The starting design was an antibody Fv, modelled against the actin-like ATPase involved in cell morphogenesis from Aquamicrobium lusatiense. It sat with its three VH binding loops across a helical face of the target and a stretch near the C-terminus, while VL contributed through CDR-L3.

Target sequence: MMGSIVLFPPARNLRRVRAVAIEALDLDGHRSSRFIRQACRTLFLELTVAFGLPPRIARIEVQAFQDAVQAEMIRQTYCIHETGGSA

Starting design: VH: EVQLQQSGAELVKPGASVKLSCTASGFDITDYLIHWVKQRPEQGLEWIGRINAVDGSTRYDPKFQGKATITADTSSNSAYLQVSSLTSEDTAVYYCARFTFRYNAFDYWGQGTSVTVSS VL: DIQMTQTTSSLSASLGDRVTISCRASQDISSYLNWYQQKPDGTVKLLIYYASNLYSGVPSRFSGSGSGTDYSLTISNLEQEDVATYFCQQRYSSPRTFGGGTKLEIK

A model of the two together, with the target as the first chain:
Amino acid sequence: MMGSIVLFPPARNLRRVRAVAIEALDLDGHRSSRFIRQACRTLFLELTVAFGLPPRIARIEVQAFQDAVQAEMIRQTYCIHETGGSA
Amino acid sequence: EVQLQQSGAELVKPGASVKLSCTASGFDITDYLIHWVKQRPEQGLEWIGRINAVDGSTRYDPKFQGKATITADTSSNSAYLQVSSLTSEDTAVYYCARFTFRYNAFDYWGQGTSVTVSS
Amino acid sequence: DIQMTQTTSSLSASLGDRVTISCRASQDISSYLNWYQQKPDGTVKLLIYYASNLYSGVPSRFSGSGSGTDYSLTISNLEQEDVATYFCQQRYSSPRTFGGGTKLEIK
């Protein structure tokens, strides 16, 4: 029996999470939500098509990524703008 | 303390290019968008564009697309503005500014860099 | 592009006066409007964000008001240090645009 595929969790890819969060915050109106959905769709296709993950597992990883993006957006809005912020 | 220190004044010839620097202290540029703003003599402020230093992605006012190039170097905590094919219309003071999503505003500005284009 | 118009390019007032600087957007910007002060030496500082919120450290004699397309900055009890050019700026849509500025001088 082949062992589990070891994948660096996308939600812990801080460069990718922060890049998506900053861009989403910079967009106007409802474009932020659309951009996040598209980033999540892109990630889902990478995980399933390029890395061969089962769709159920890929959905779990994409949800964790989306949650990390939302957490970073909160940090960007409320936590980092003071000297010595919570980063 | 938060500061944006800009490079010194430039006197340049038409047709040349100039590269201006903006070095941040008191914060990490990967946590903020860095914007560039142009002010011609006796005139208002024009937004040029901005950079996300995390991935180097940029957005520009269409008027500056192809004229201005914004880059960043995270190891020196700096952003750069290159203005190409200089003409007299490029004679201006150029500011960098930090954008914060807390206020949706530029909460800190550099001191400005004067660029004079003359033959 | 959203055009930001400050019809008064220059005004002159006396110490202690109350002045109002107007800014009009070419379309509704939903209070995504900031005010900046540029001193004669070129130093730029944020005064007001989101139309009416006073930025930290800004004297309470500054206030902002307005909504939709019409916005105002009011300076009460004018002081010598208020000699500056004042710019409005919209953050509603890209590209971000500024008003033409209003230069305030003391008689």

All structures and binding changes described here were predicted by computation, not observed in experiments. Numbering runs sequentially along each chain rather than by an antibody scheme. Binder residues are marked VH or VL, and unmarked residues belong to the target.

VH R50, VH R59, VL R91 and VL R96 formed salt bridges with an acidic patch made of E23, D26 and D28. Nearby, VH L33 rested against I22 and D26, CDR-H2 covered A19, and VH D31 paired with R18 and R75. This design was the first reference, meaning the best design so far, on which each round was built and against which it was judged.

In round 1, the prediction was that a binder given VH D31→N + VL R91→K would bind better. In CDR-H1, VH N31 replaced the salt bridges to R18 and R75 with hydrogen bonds and removed a negative charge near E72. VL K91 lost the bridge to D26 and only grazed L25, while the start of VH gained contacts with E82, T83 and G85. Neither edit could be credited separately, and both were carried forward.

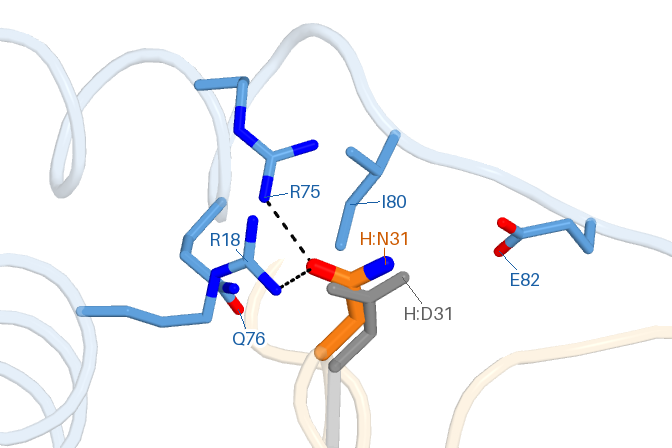
VH D31→N near R18, R75 and Q76, with the old side chain gray, the new one orange and target residues blue. These views use one predicted model apiece and draw its polar contacts as dashes; the text counts only contacts that most of the models share.

The round 2 variant, VH N31→I + VH L33→I + VL Y55→S, was a far weaker predicted binder than the reference. It could not be placed reliably on the target, so the cause remained uncertain, although isoleucine could not have supplied the side-chain hydrogen bonds of VH N31.

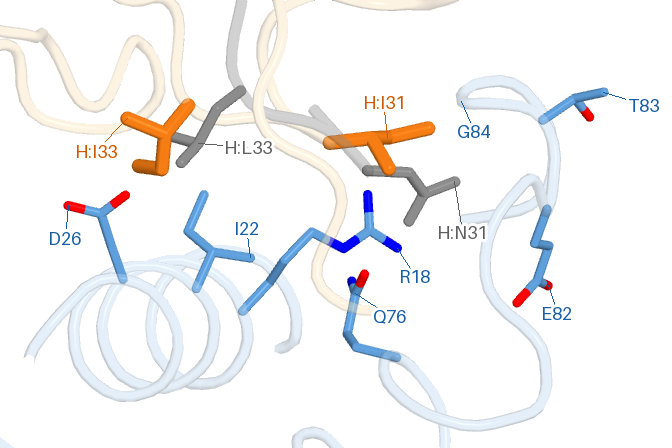
VH N31→I + VH L33→I, with R18, I22 and D26.

Round 3 evaluated VH D55→F, which was predicted to bind more strongly. The aspartate in CDR-H2 had touched only A19, whereas the ring also reached V20 and F35, probably burying a hydrophobic patch poorly suited to a charge. CDR-H1 gained a salt bridge from VH D28 to R15 and lost hydrogen bonds to R18 and R75. This variant became the reference.

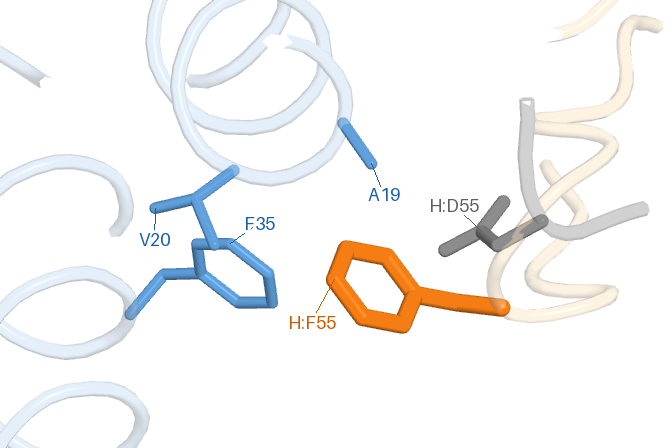
VH D55→F beside A19, V20 and F35.

For VH F27→M + VH S57→A + VL Y55→M in round 4, the computed verdict was little change. VH M27 lost contact with E82, VH A57 gave up a hydrogen bond to E23, and VL position 55 had no lasting contact either way. The lost interactions appeared dispensable, but the edits were not kept.

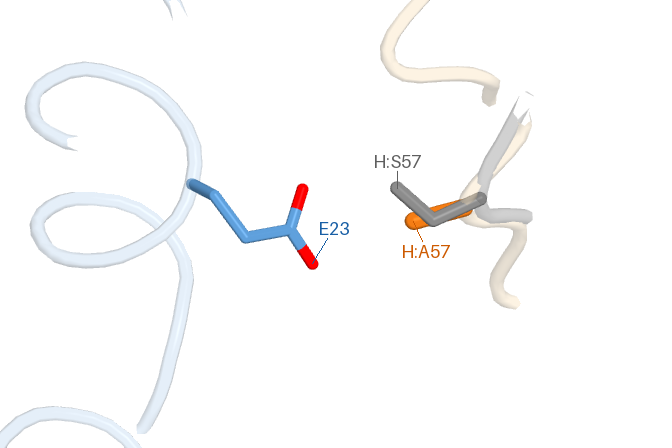
VH S57→A beside E23.

In round 5, predicted binding after VH N52→L + VH R98→G moved sharply downward. VH N52 in CDR-H2 had hydrogen-bonded to E23 and the A19 backbone, and VH R98 in CDR-H3 to the E82 backbone. Neither replacement offered a polar side chain, but without a dependable modelled complex this explanation was tentative.

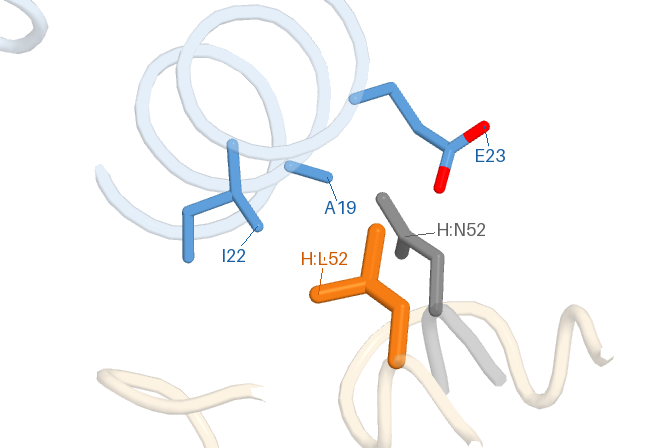
VH N52→L among A19, I22 and E23.

Modelling in round 6 suggested that, upon VH R59→H + VH F101→R + VH Y108→D, the binder lost affinity. VH H59 left L27, and VH D108 lost the tyrosine's contacts with T83 and G84. In CDR-H3, VH R101 kept L25 but exchanged I22 and D26 for Q76 and I80. The binder also shifted, and no single edit could be blamed.

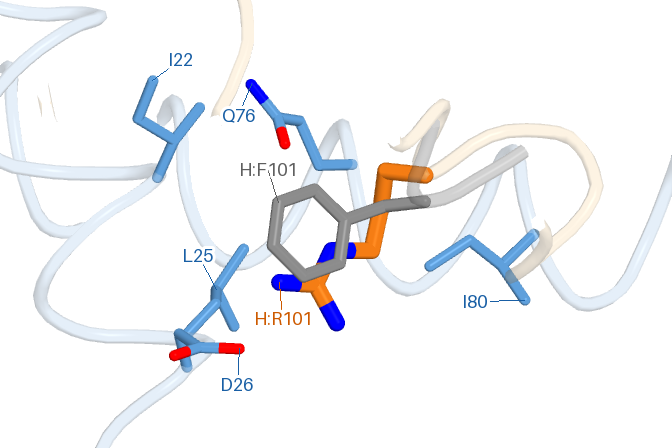
VH F101→R near L25, Q76 and I80, with the old binder laid onto the new pose.

Given VH R50→K in round 7, the binder was expected to bind worse. This CDR-H2 arginine had bridged both E23 and D26, while lysine reached only D26, and VL R96 lost its own bridge to that residue. Positive charge alone seemed insufficient, perhaps because spanning both acids required arginine's broad guanidinium group.

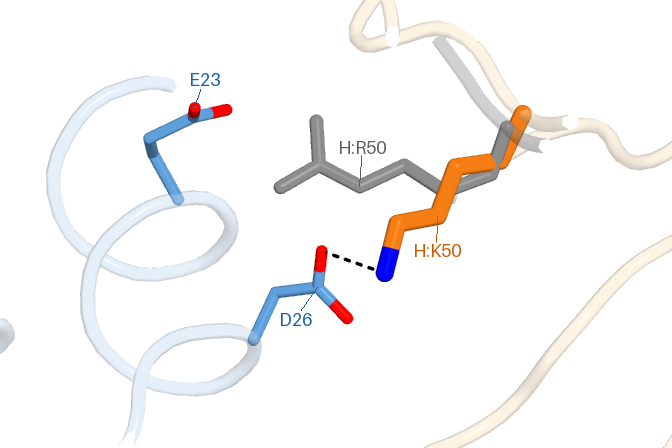
VH R50→K facing E23 and D26.

Set against the reference, VH N52→F + VH T100→P in round 8 gave a much weaker modelled binder. VH F52 lay against A19 and I22 without the asparagine's hydrogen bonds, and VH P100 in CDR-H3 lost H81. The binder moved, shedding contacts with E82 and T83. Either edit could have contributed.

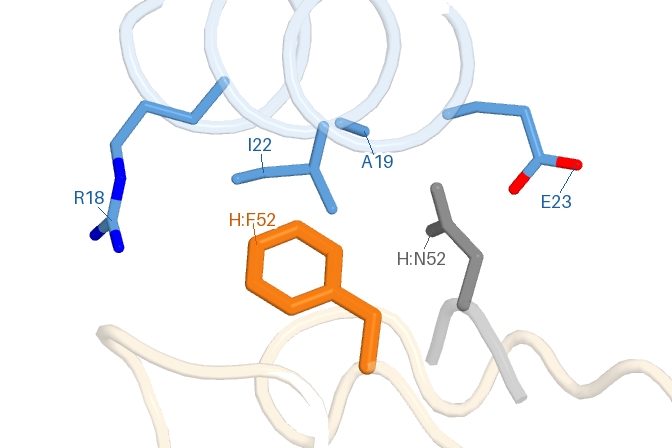
VH N52→F with A19, I22 and E23.

Round 9 tested VH R50→P, and this binder was computed to bind more weakly. Proline made neither salt bridge and scarcely reached D26. VH R59 paired with E23 as the binder repositioned, but apparently could not make up for the missing arginine.

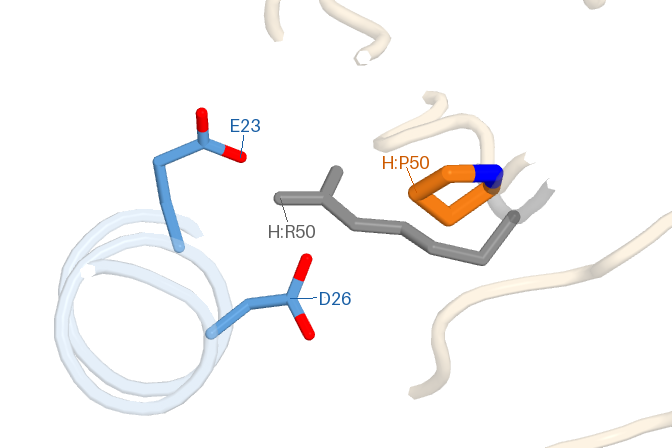
VH R50→P facing E23 and D26.

In round 10, VH F27→L + VH F55→W + VH R102→I was predicted to be strongly detrimental. VH L27 drew back from E82, yet VH W55 still covered A19, V20 and F35. In CDR-H3, VH I102 kept the backbone hydrogen bond to Q76 and added contact with C79. These modest differences did not explain so large a loss.

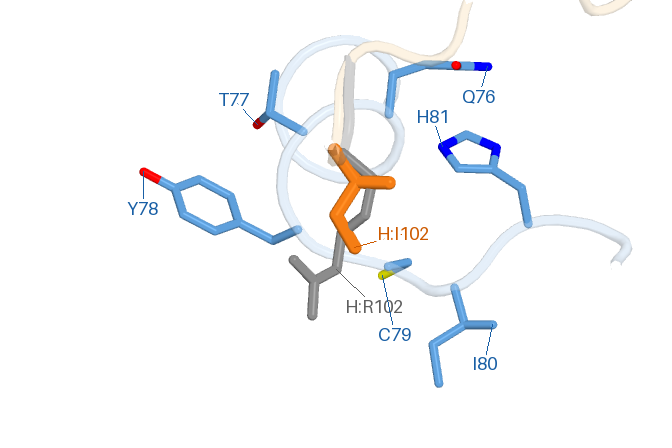
VH R102→I along the target segment from Q76 to H81.

After VH N31→D + VH T100→I + VH F101→R in round 11, modelled binding moved neither clearly up nor down. VH D31 regained a salt bridge to R18 but lay near the like-charged E82. VH I100 maintained contact with H81, while VH R101 left I22 and D26 and hydrogen-bonded to the L25 backbone. Gains and losses may have cancelled, and the reference stood.

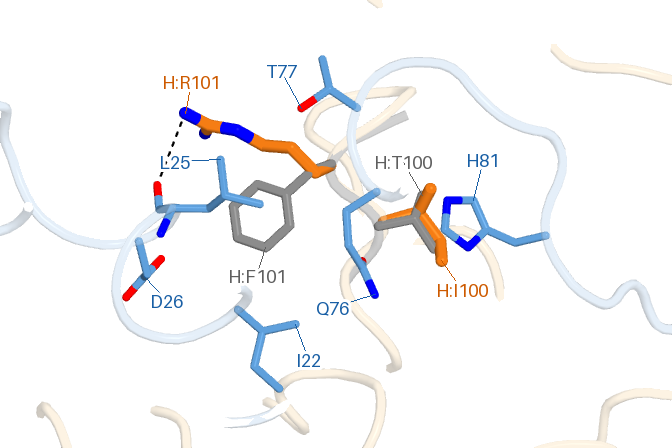
VH F101→R + VH T100→I, with L25, Q76 and H81.

Modelling in round 12 indicated that, upon VH N31→D + VH V54→F + VH F101→N, the binder gained affinity. VH D31 turned a glancing contact with R18 into a salt bridge and a backbone hydrogen bond. In CDR-H2, the larger VH F54 added R16 to the valine's contacts with R15 and A19. VH N101 kept L25 and hydrogen-bonded to Q76. Together these plausibly outweighed the contacts with E82 and T83 lost as the binder shifted, and all three edits entered the reference.

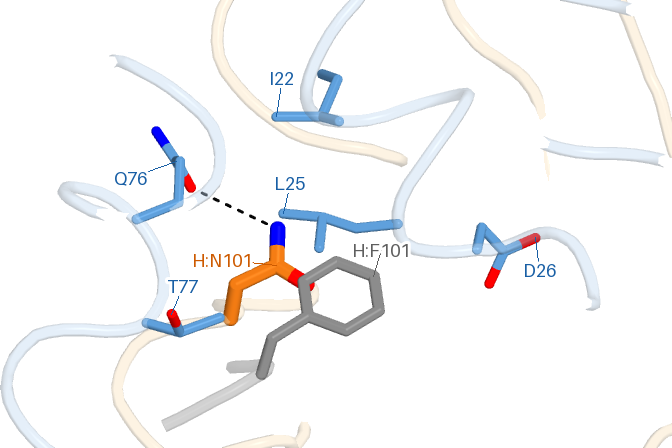
VH F101→N near I22, L25 and Q76.

With VH D31→L + VH L33→K in round 13, the binder was expected to bind far worse. VH L31 touched L14, R15 and R18 but lost the polar bonds to R18. VH K33 stayed against I22 and formed a salt bridge to D26, while VL R96 lost its bridge there. The new charge pair may therefore have merely displaced an existing one.

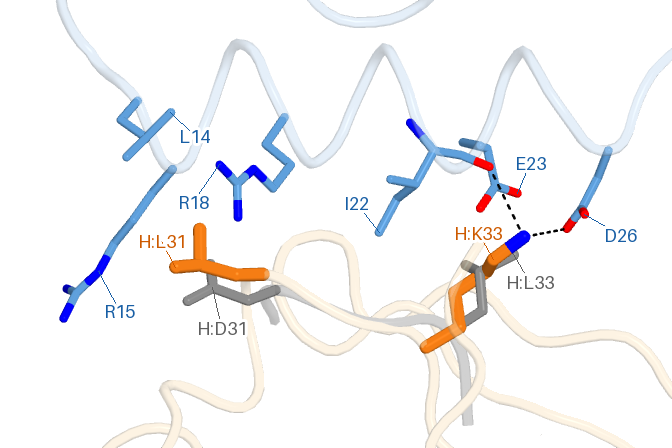
VH D31→L + VH L33→K, with R18, I22 and D26.

The VH N52→V variant of round 14 was a far weaker predicted binder than the reference. Valine touched A19, I22 and E23 but could not reproduce the hydrogen bonds to E23 and the A19 backbone, and VH D31 loosened its hold on R18. As a lone edit, it gave the clearest evidence that nonpolar contact was probably no substitute for the amide here.

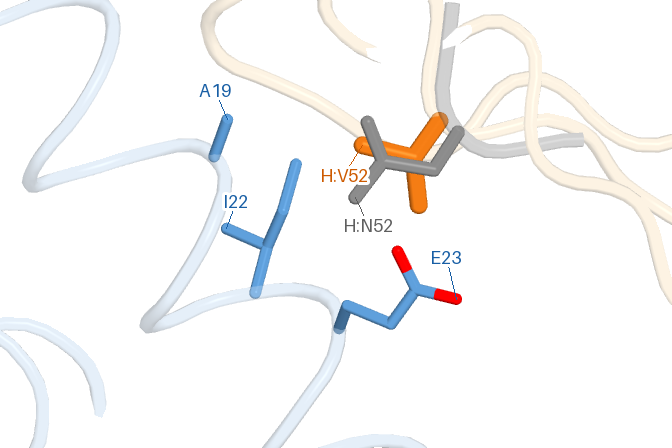
VH N52→V among A19, I22 and E23.

Round 15 evaluated VH L33→M + VH N52→K + VH S57→A, which was predicted to bind much more weakly. No trustworthy placement emerged from which to read new contacts. Replacing VH N52 and VH S57, both hydrogen-bond partners of E23, was a plausible cause, even though lysine offered a complementary charge.

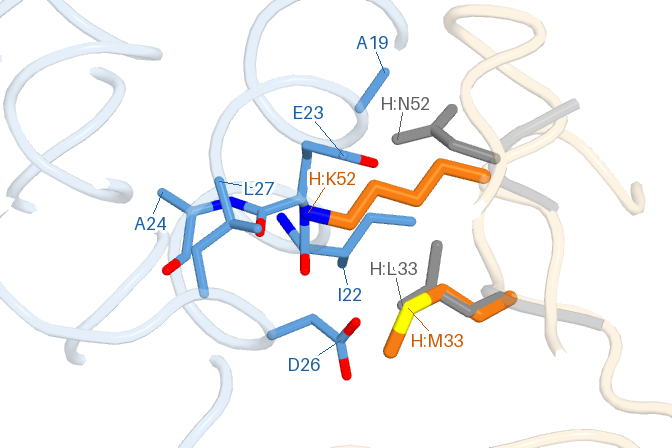
VH N52→K + VH L33→M near I22, E23 and D26, with the variant laid onto the earlier design's pose.

The computed verdict on VH D31→W + VH N101→H in round 16 was that it made little difference. VH W31 lost the salt bridge to R18 but preserved the packing and backbone hydrogen bond. VH H101 lost the hydrogen bond to Q76 while lying against I22, L25 and Q76. Ring packing may have compensated for the lost polar bonds, and the reference was retained.

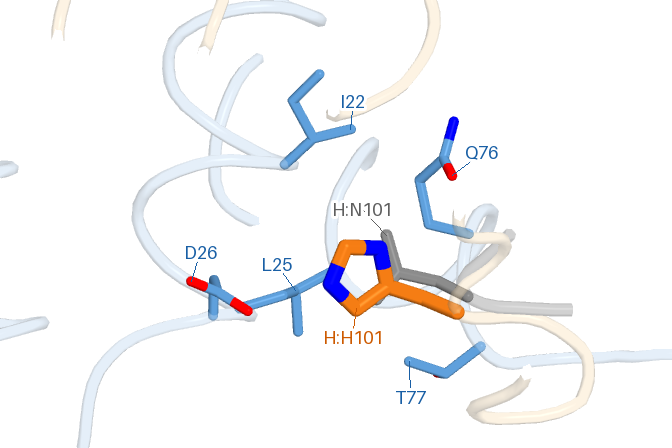
VH N101→H beside I22, L25 and Q76.

In round 17, predicted binding after VH L33→G + VH N101→A fell steeply. Glycine left I22 and D26 almost untouched, and alanine kept L25 but lost Q76. The binder settled differently, bringing VH H35 and VH F99 against D26 while losing contacts with R18 and E23. Trimming both side chains probably removed support from the middle of the interface.

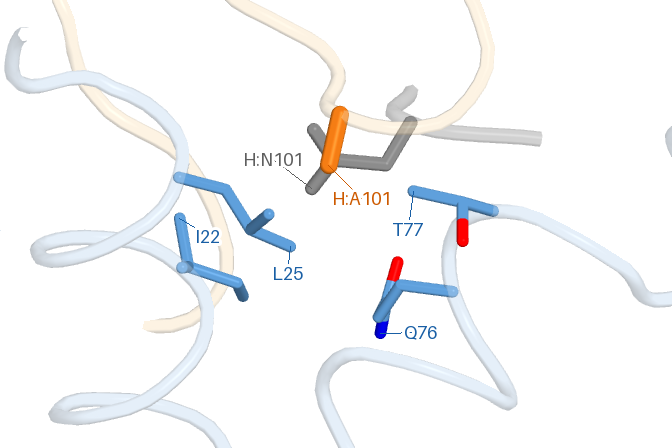
VH N101→A beside L25 and Q76.

Modelling in round 18 suggested that, upon VH N52→L + VH F54→I + VH N101→H, the binder lost much of its affinity. VH L52 offered packing in place of hydrogen bonds, VH I54 exchanged R16 and A19 for R18, and VH H101 touched only L25. The binder shifted, and VH D28 lost its bridge to R15. The result fitted the other replacements of VH N52, without isolating that edit.

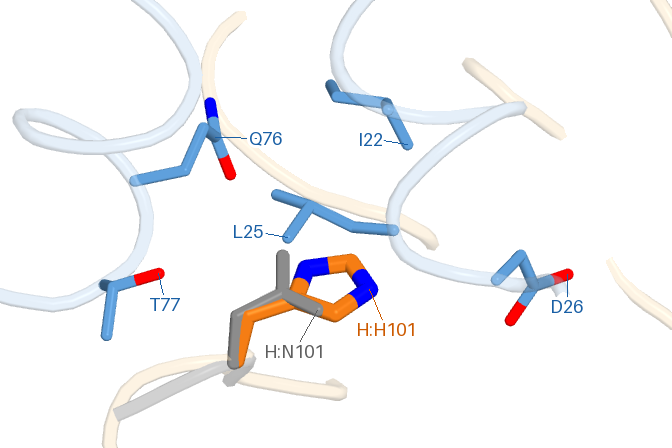
VH N101→H near L25 and Q76, with the old binder laid onto the new pose.

The best design was the reference established in round 12. It differed from the start by VH V54→F + VH D55→F + VH F101→N + VL R91→K, with VH position 31 back at aspartate. It was predicted to bind far better than the starting design, and its interface was modelled with confidence.

Final design: VH: EVQLQQSGAELVKPGASVKLSCTASGFDITDYLIHWVKQRPEQGLEWIGRINAFFGSTRYDPKFQGKATITADTSSNSAYLQVSSLTSEDTAVYYCARFTNRYNAFDYWGQGTSVTVSS VL: DIQMTQTTSSLSASLGDRVTISCRASQDISSYLNWYQQKPDGTVKLLIYYASNLYSGVPSRFSGSGSGTDYSLTISNLEQEDVATYFCQQKYSSPRTFGGGTKLEIK

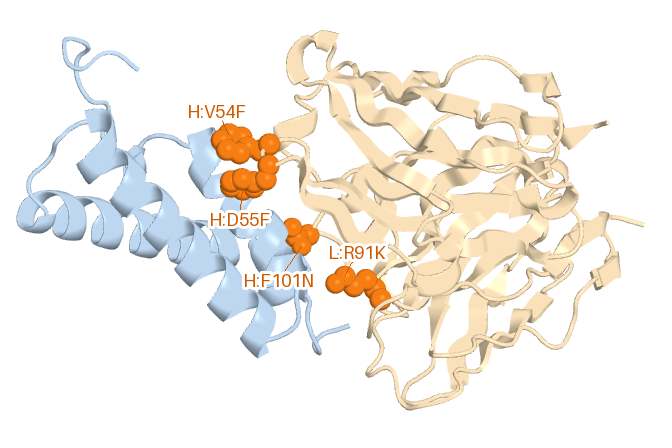
The whole final complex, with the target pale blue, the binder pale orange and side chains that differ from the start as orange spheres.

Against this target, the predictions favored precise polar contacts along the helix bearing A19, E23 and D26. These came from asparagine at VH 52, bonding to E23 and the A19 backbone, and arginine at VH 50, spanning E23 and D26 with support from VL R96. They also favored phenylalanine at VH 55 over A19, V20 and F35, the only gain traced to a single edit.

Combined edits gave less direct support to leucine at VH 33 against I22, phenylalanine at VH 54 against R15 and R16, aspartate at VH 31 facing R18, and asparagine at VH 101 facing Q76. The last two positions tolerated some alternatives. The predictions argued against replacing VH N52, against exchanging VH R50 even for lysine, and, less directly, against disturbing VH L33.